Mutating an antibody Fv against a helix-turn-helix protein

The target is a sigma factor-like helix-turn-helix DNA-binding protein from Acetobacteraceae: MTDNIPMITTPETVVASPYRNVKIAEKRRKGATYKQLADEFSISKERVRQIIARQERIRKQFLERINAPLRHVT

The starting Fv, with its heavy chain (HC) and light chain (LC) each numbered sequentially, is: VH: QVQLQQPGADLVRPGVSVKLSCKASGYNLFNAIINWVKQRPGQGLEWIGMIVPDYDFTRLSQKFKDKATLTVDKSSSTAYMQLSSPTSEDSAVYYCARGDVEDISMEYWGQGTLVTVSA VL: DIVLTQSPASLTVSLGQRATISCRASKSLIWKGNNYLEWYQQKPGQPPKLLIYRASNLQSGIPARFSGSGSRTDFTLTINPVEADDVATYYCQQDRTGLDTFGGGTKLEIK

Structure prediction before any mutation:
């Protein structure tokens, strides 16, 4: 048993919950507000914003790459 | 830690559609790209297509667009590939392989399902 | 579709020597400074195993005697020194376009 949880808010929602972060982004795309997500997942609205921003950047980069025009090789 | 579980073999009658499964464990399908790859006996690797569950996105190679259908059941962390109207040309080992949307490369592979299409 | 042409189709080397396998792409594989080309090893009865990703990055757990080089359209897998465990077929693969393709494979044998 560990009672040594830090006195400050830990970043465990960023490090320990990769599946949660994807779910947050999915619910956002389906219309959830930052407040709704913060309440549901028990994290701050700012942390929700950061999670969503990273997940949307990853998604954009993936889609941008596979739709980018190719230069002909001569 | 990540494992992709595929049935070892499937005996299929010509013309009868078959649905191959690929069950993920360790990490579920979050951020996953699930690829399907065909290999006929003694032959090279052929990419069939991919499904990205989080983006509701699929893409198939032109050769397989009328042969294969890719689906996923997120609740069971299982990806599927259905082969329509199998012929002897479809007899092969079929692999599923997982990358993720950031790194892309196929780091994890199932052991493959040997599909045999017999008379 | 991007065609990947591997050469040679088969290669026989002595233990301790260098093996060099070439992969040539019909179109550039560069996107934002990265080359989207992978190398895989496949032994009979086994799935492929990732060796090198993004042309030159060694996958975790792969011995340092495997290395990848090249850019744009011309890529090389080097095995130095070759060991008995390296008898396998090697494939290049591109994922630049989201319509992935494999090279035809190179079978490595030890004499």
């Amino acid at each position: 048993m560990t009672d040594n949880i830090p006195m400050i808010t830990t970043p465990e929602t960023v490090v320990a919950s990769p599946y949660r972060n994807v779910k947050i982004a999915e619910k956002r795309r389906k219309g959830a507000t930052y407040k709704q997500l913060a309440d549901e997942f028990s994290i701050s609205k700012e942390r929700v914003r950061q999670i969503i921003a990273r997940q949307e950047r990853i998604r954009k980069q993936f889609l941008e790459r596979i739709n980018a025009p190719l230069r002909h090789v001569t | 830690q990540v494992q992709l579980q595929q049935p070892g073999a499937d005996l299929v009658r010509p013309g009868v559609s078959v649905k191959l499964s690929c069950k993920a464990s360790g990490y579920n399908l979050f951020n996953a790209i699930i690829n399907w790859v065909k290999q006929r006996p003694g032959q090279g690797l052929e990419w069939i297509g991919m499904i990205v569950p989080d983006y509701d996105f699929t893409r198939l190679s032109q050769k397989f667009k009328d042969k294969a259908t890719l689906t996923v059941d997120k609740s069971s962390s299982t990806a599927y590939m259905q082969l329509s109207s199998p012929t002897s040309e479809d007899s092969a080992v079929y692999y599923c392989a997982r990358g993720d949307v950031e790194d892309i490369s196929m780091e994890y592979w199932g052991q493959g399902t040997l599909v045999t299409v017999s008379a | 579709d991007i065609v990947l042409t591997q050469s040679p189709a088969s290669l026989t080397v002595s233990l301790g020597q260098r093996a060099t396998i070439s992969c040539r792409a019909s179109k550039s594989l560069i996107w934002k400074g990265n080359n989207y080309l992978e190398w895989y090893q496949q032994k009979p009865g086994q799935p492929p195993k990732l060796l090198i990703y993004r042309a030159s990055n060694l996958q975790s757990g792969i011995p340092a005697r495997f290395s990848g080089s090249g850019s744009r359209t011309d890529f090389t897998l080097t095995i130095n020194p070759v060991e008995a465990d390296d008898v396998a077929t090697y494939y290049c693969q591109q994922d630049r376009t989201g319509l992935d393709t494999f090279g035809g494979g190179t079978k490595l044998e030890i004499k």

All structures and binding changes here come from a model's predictions for each variant, not from measurements.

Step 1, HC Ile33Val + LC Ser28Gln, leaves predicted affinity about unchanged. The smaller valine still rests against target Phe62. In CDR-L1, Ser28 only grazes target Leu70, while Gln28 forms a backbone-to-backbone hydrogen bond with target Arg71, to no evident benefit. The starting Fv remains the working design.

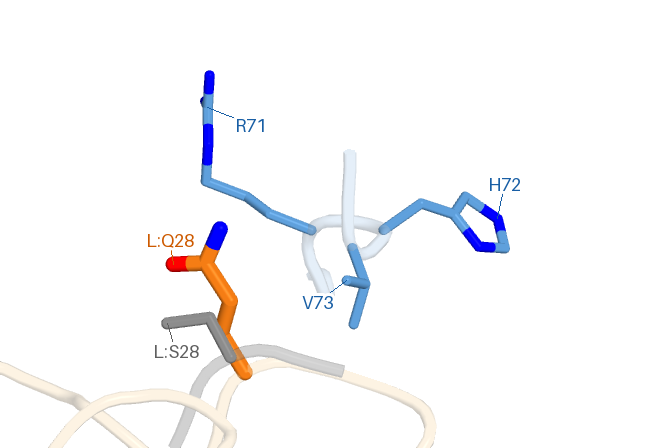
LC Ser28Gln near target Arg71, His72 and Val73, with the old side chain gray, the new one orange and target residues blue. Each close-up shows one of several predicted models, with close polar atoms joined by dashes; the text follows the consensus of the predictions, so the two can differ.

Step 2 tries HC Met50Leu + LC Tyr36Gln, which the calculation neither favors nor disfavors. Met50 leaves target Phe62, Tyr36 leaves target Arg65, and LC Arg96 loses its hydrogen bonds to Arg65. The contacts do not explain why these losses cost so little. Neither mutation is kept.

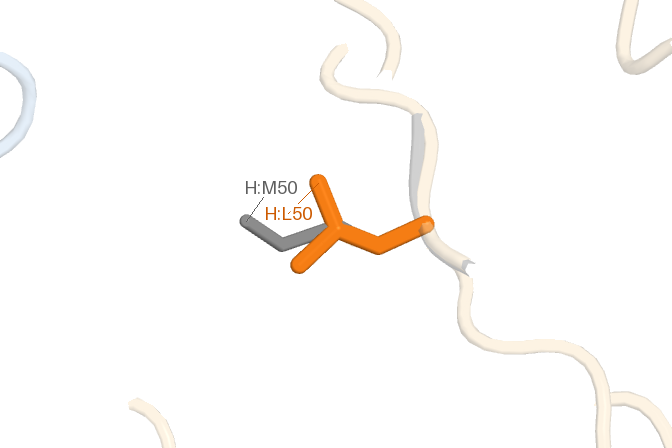
HC Met50Leu, with the old binder overlaid on the new pose and no target residue near enough to draw.

In step 3, LC Thr97Gly is expected to bind about as well as the working design. Threonine in CDR-L3 lies against target Leu70, whereas glycine only brushes Leu70 and Ile66. The threonine side chain seems to contribute little, but it stays.

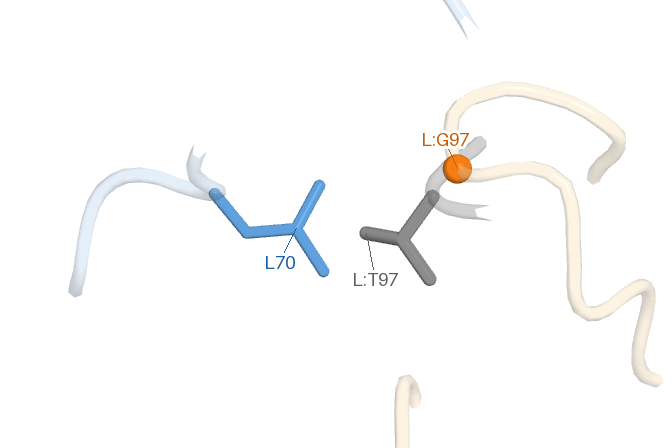
LC Thr97Gly beside target Leu70.

Step 4, HC Asp54Pro + HC Arg59Thr, makes no real difference to predicted stability and is set aside. In CDR-H2, Pro54 keeps the backbone hydrogen bond to target Arg29 but leaves target Val22. Thr59 loses arginine's packing and hydrogen bond with target Ile66, and HC Met50 slips off target Phe62. Opposing effects could be hidden in such a pair.

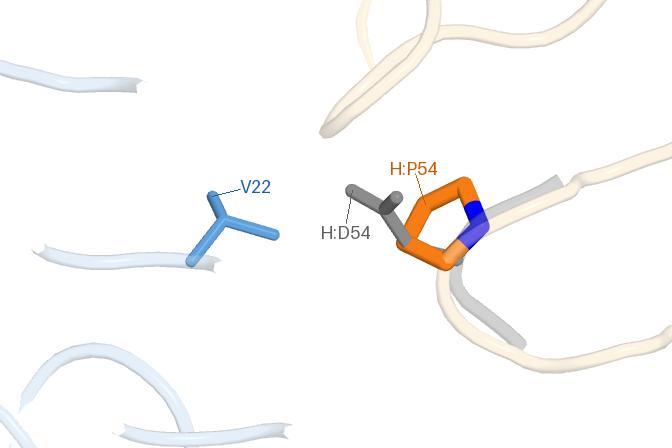
HC Asp54Pro beside target Val22.

With LC Arg96Val in step 5, expected affinity holds level. Arginine's hydrogen bonds to target Arg65 give way to a glancing contact. LC Lys27 and Thr97 leave target Leu70, and Thr97 meets target Pro69 instead. The arginine appears dispensable, though the working design retains it.

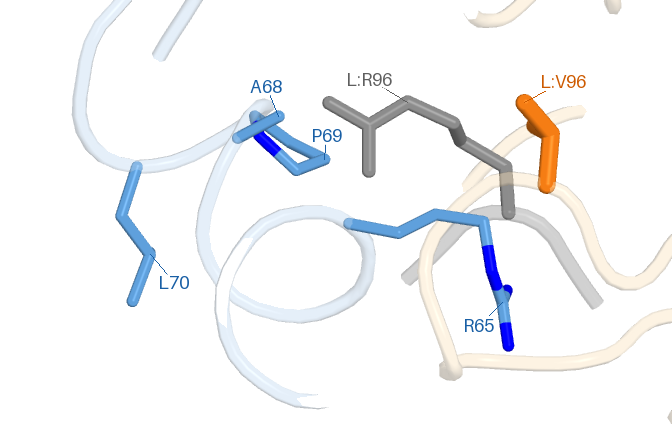
LC Arg96Val with target Arg65, Ala68, Pro69 and Leu70.

Step 6, HC Asn28Thr, is likewise neutral in the calculation. Asparagine in CDR-H1 sits against target Tyr19, and threonine makes no lasting contact, suggesting that this peripheral contact matters little. The mutation is dropped.

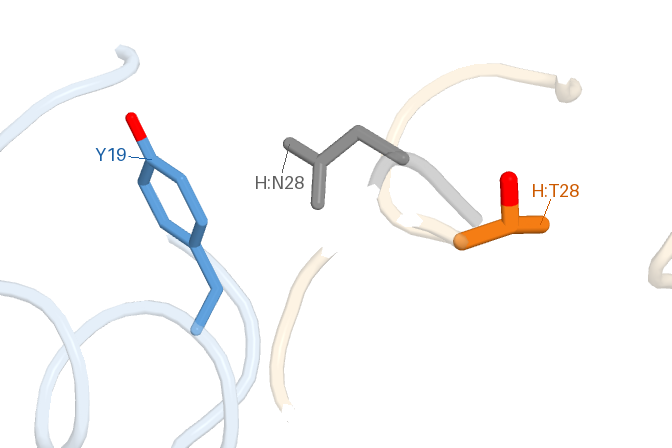
HC Asn28Thr near target Tyr19.

Step 7 combines HC Gly26Ser + HC Ile104Val, with no appreciable change in predicted binding. Position 26 stays clear of the target either way. In CDR-H3, Ile104 reaches target Phe62 and Arg65, while the shorter valine does not, yet no penalty shows. The working design is unchanged.

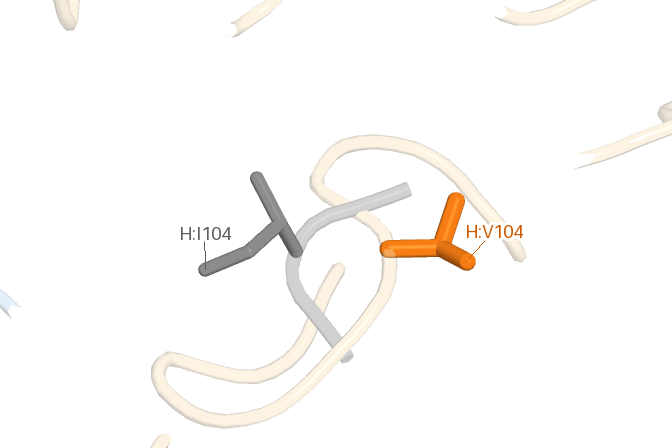
HC Ile104Val, with the old binder overlaid on the new pose and no target residue within drawing range.

Step 8, HC Asp54Ser, is predicted to stabilize the complex. Serine keeps the backbone hydrogen bond to target Arg29 and gives up contact with target Val22, while HC Lys74 comes near the like-charged target Lys30. None of this obviously helps. One possibility is that removing a negative charge near target Glu26 eases repulsion; proline also removes it in step 4, but the accompanying loss of HC Arg59 could mask a gain. Ser54 joins the working design.

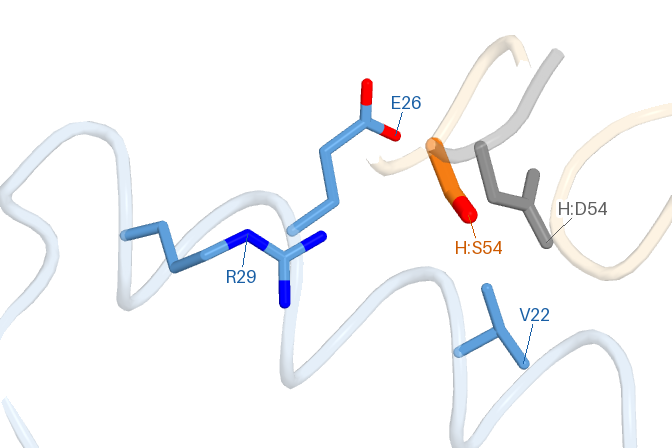
HC Asp54Ser with target Val22, Glu26 and Arg29.

In step 9, LC Arg96Val + LC Asp100Trp is expected to enhance affinity. Val96 keeps a backbone hydrogen bond to target Arg65 but leaves target Leu70. Asp100 has no stable contact, whereas tryptophan lies against target Ile66. HC Met50 and the LC Gly98 backbone also engage Ile66, as HC Arg59 stops packing there. Since Arg96Val alone is neutral in step 5, the gain plausibly involves tryptophan covering this hydrophobic residue, although it is never tried alone. Both mutations are carried forward.

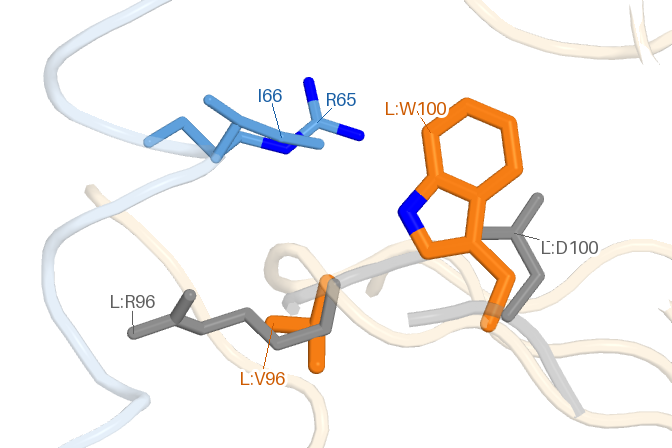
LC Arg96Val + LC Asp100Trp near target Arg65 and Ile66, with the old binder overlaid on the new pose.

Step 10, HC Ile33Leu + HC Ser54Ala, is expected to be neither a stronger nor a weaker binder. Leucine takes over the contact with target Phe62, and alanine keeps the backbone bond to target Arg29, so serine's hydroxyl seems unnecessary. HC Asp56 moves near the like-charged target Glu26. The pair is not adopted.

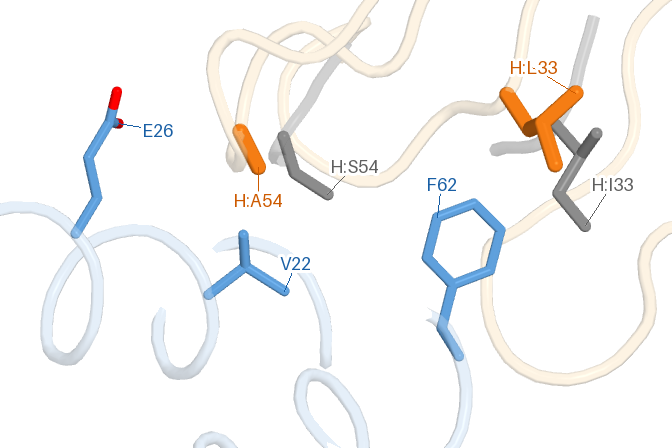
HC Ile33Leu + HC Ser54Ala with target Val22, Glu26 and Phe62.

Step 11 brings HC Phe30Tyr + LC Tyr36Phe, and predicted affinity stays about the same. Tyr30 still covers target Tyr19 and Val22, trading target Pro18 for packing and a hydrogen bond with target Lys23. Phe36 lies along target Arg65 as tyrosine does. Either ring appears to serve at both sites, and the working design stands.

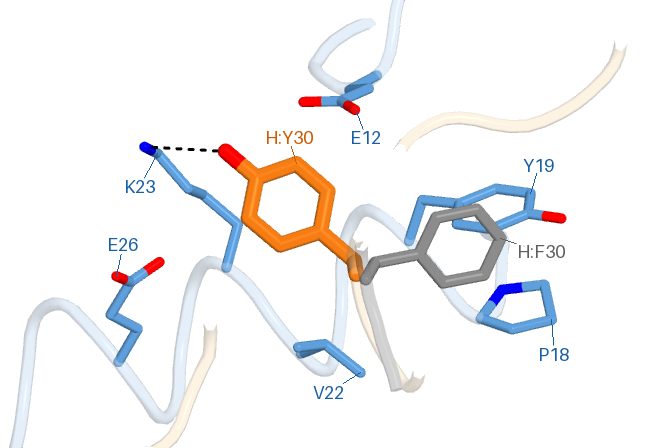
HC Phe30Tyr with target Pro18, Tyr19, Val22 and Lys23.

Step 12, HC Asn31Thr + HC Val52Phe, is disfavored by the calculation. Thr31 settles against target Tyr19 and Val22, where asparagine only skims the surface, but HC Phe30 loses Val22. Phe52 hardly reaches target Phe62, which the smaller valine contacts well. The ring may fit poorly, or the CDR-H1 rearrangement may be costly; the pair cannot tell us which. Both are discarded.

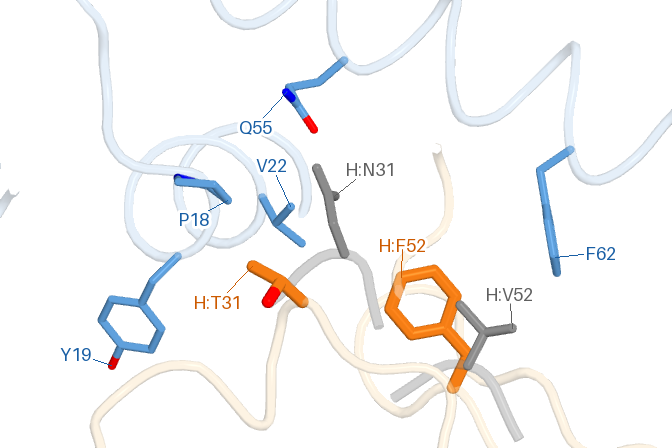
HC Asn31Thr + HC Val52Phe with target Tyr19, Val22, Gln55 and Phe62.

Step 13, HC Ile104Met + LC Thr97Leu, is predicted to bind more tightly. The longer, flexible methionine keeps target Phe62 and Arg65 and extends to target Ile66. Thr97 by now only grazes Arg65 and Ile66, while leucine nestles among target Arg65, Ala68, Leu70 and Val73. LC Gly98 and Trp100 lose their contacts with Ile66. Broader hydrophobic packing probably outweighs those losses, though the credit cannot be divided. Both mutations enter the working design.

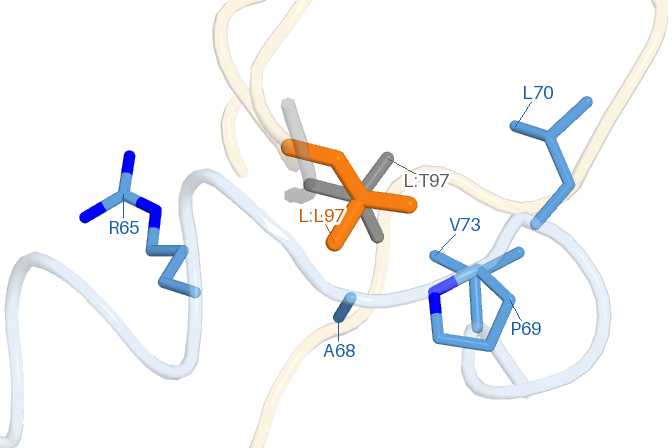
LC Thr97Leu among target Arg65, Ala68, Pro69, Leu70 and Val73.

In step 14, HC Arg59Lys + LC Tyr36Met is expected to reduce affinity. Lysine keeps the hydrogen bond to the target Ile66 backbone but loses arginine's bond to target Asn67. Met36 scarcely meets target Arg65. HC Met104 also leaves Ile66, and LC Trp31 leaves target Glu64 and Ala68, while HC Met50 and LC Gly98 gain contacts. Positions 59 and 36 each tolerate substitution earlier, so the cost may reflect this wider rearrangement. The pair is rejected.

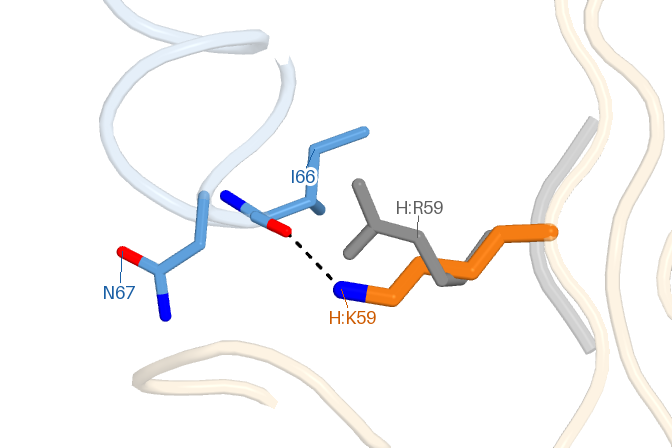
HC Arg59Lys near target Ile66 and Asn67, with the old binder overlaid on the new pose.

Step 15, HC Ile33Lys + LC Leu97Met, is predicted to destabilize the complex greatly. Lys33 still touches target Phe62 but brings a charge to a hydrophobic site that accepts valine and leucine. Met97 retains only target Ala68 from leucine's pocket. HC Val101 leaves Phe62 and HC Met104 leaves target Ile66, although LC Gly98 and Trp100 return to Ile66. Burying the charge and vacating the pocket could both contribute, and neither mutation is kept.

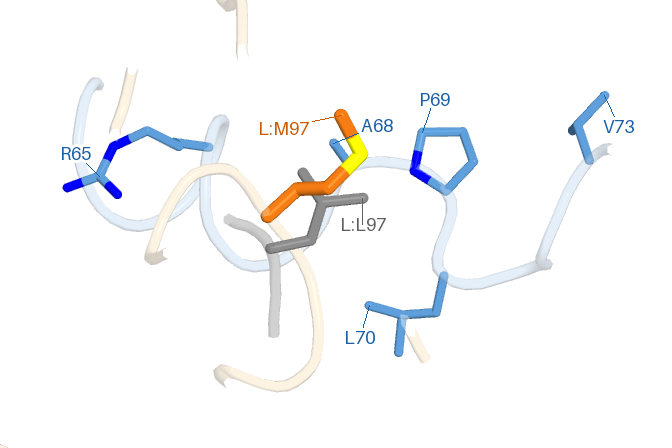
LC Leu97Met with target Arg65, Ala68, Pro69, Leu70 and Val73.

The best design is the one from step 13, carrying HC Asp54Ser + HC Ile104Met + LC Arg96Val + LC Thr97Leu + LC Asp100Trp. It is expected to be a much stronger binder than the starting Fv, though its modelled interface is only moderately confident.

Its sequence is: VH: QVQLQQPGADLVRPGVSVKLSCKASGYNLFNAIINWVKQRPGQGLEWIGMIVPSYDFTRLSQKFKDKATLTVDKSSSTAYMQLSSPTSEDSAVYYCARGDVEDMSMEYWGQGTLVTVSA VL: DIVLTQSPASLTVSLGQRATISCRASKSLIWKGNNYLEWYQQKPGQPPKLLIYRASNLQSGIPARFSGSGSRTDFTLTINPVEADDVATYYCQQDVLGLWTFGGGTKLEIK

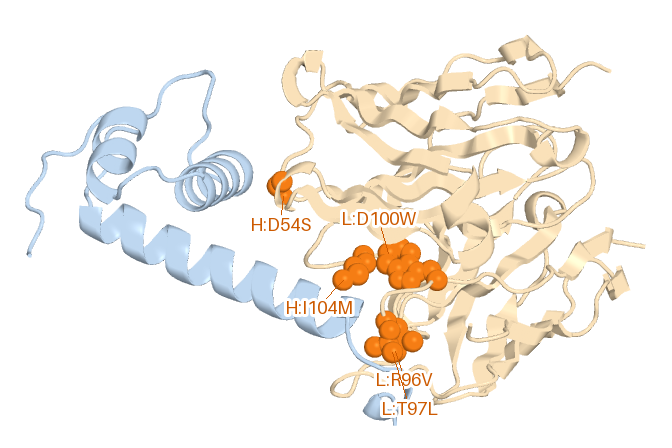
The final complex, with the target pale blue, the binder pale orange and side chains that differ from the start as orange spheres.

The predictions favor a binder that covers target Phe62 and Ile66 with nonpolar side chains: a moderate aliphatic at HC 33, valine at HC 52, aromatics at HC 55 and 57, and methionine at HC 104. They also favor leucine at LC 97, reaching target Ala68, Leu70 and Val73, and a small neutral residue at HC 54. Tryptophan at LC 100 arrives with a gain but has no lasting contact in the final model. Rings at HC 30 and LC 36 suit target Tyr19 and Arg65, respectively. Untested salt bridges link HC Lys74, HC Glu102, LC Lys32 and LC Asp95 to target Glu26, Arg54, Glu64 and Arg65, in that order.

The changes to avoid, each disfavored only as part of a pair, are a charge or a bulky ring at HC 33 or 52, respectively, beside target Phe62, and mutations that loosen the hold on the target stretch from Arg65 to Val73.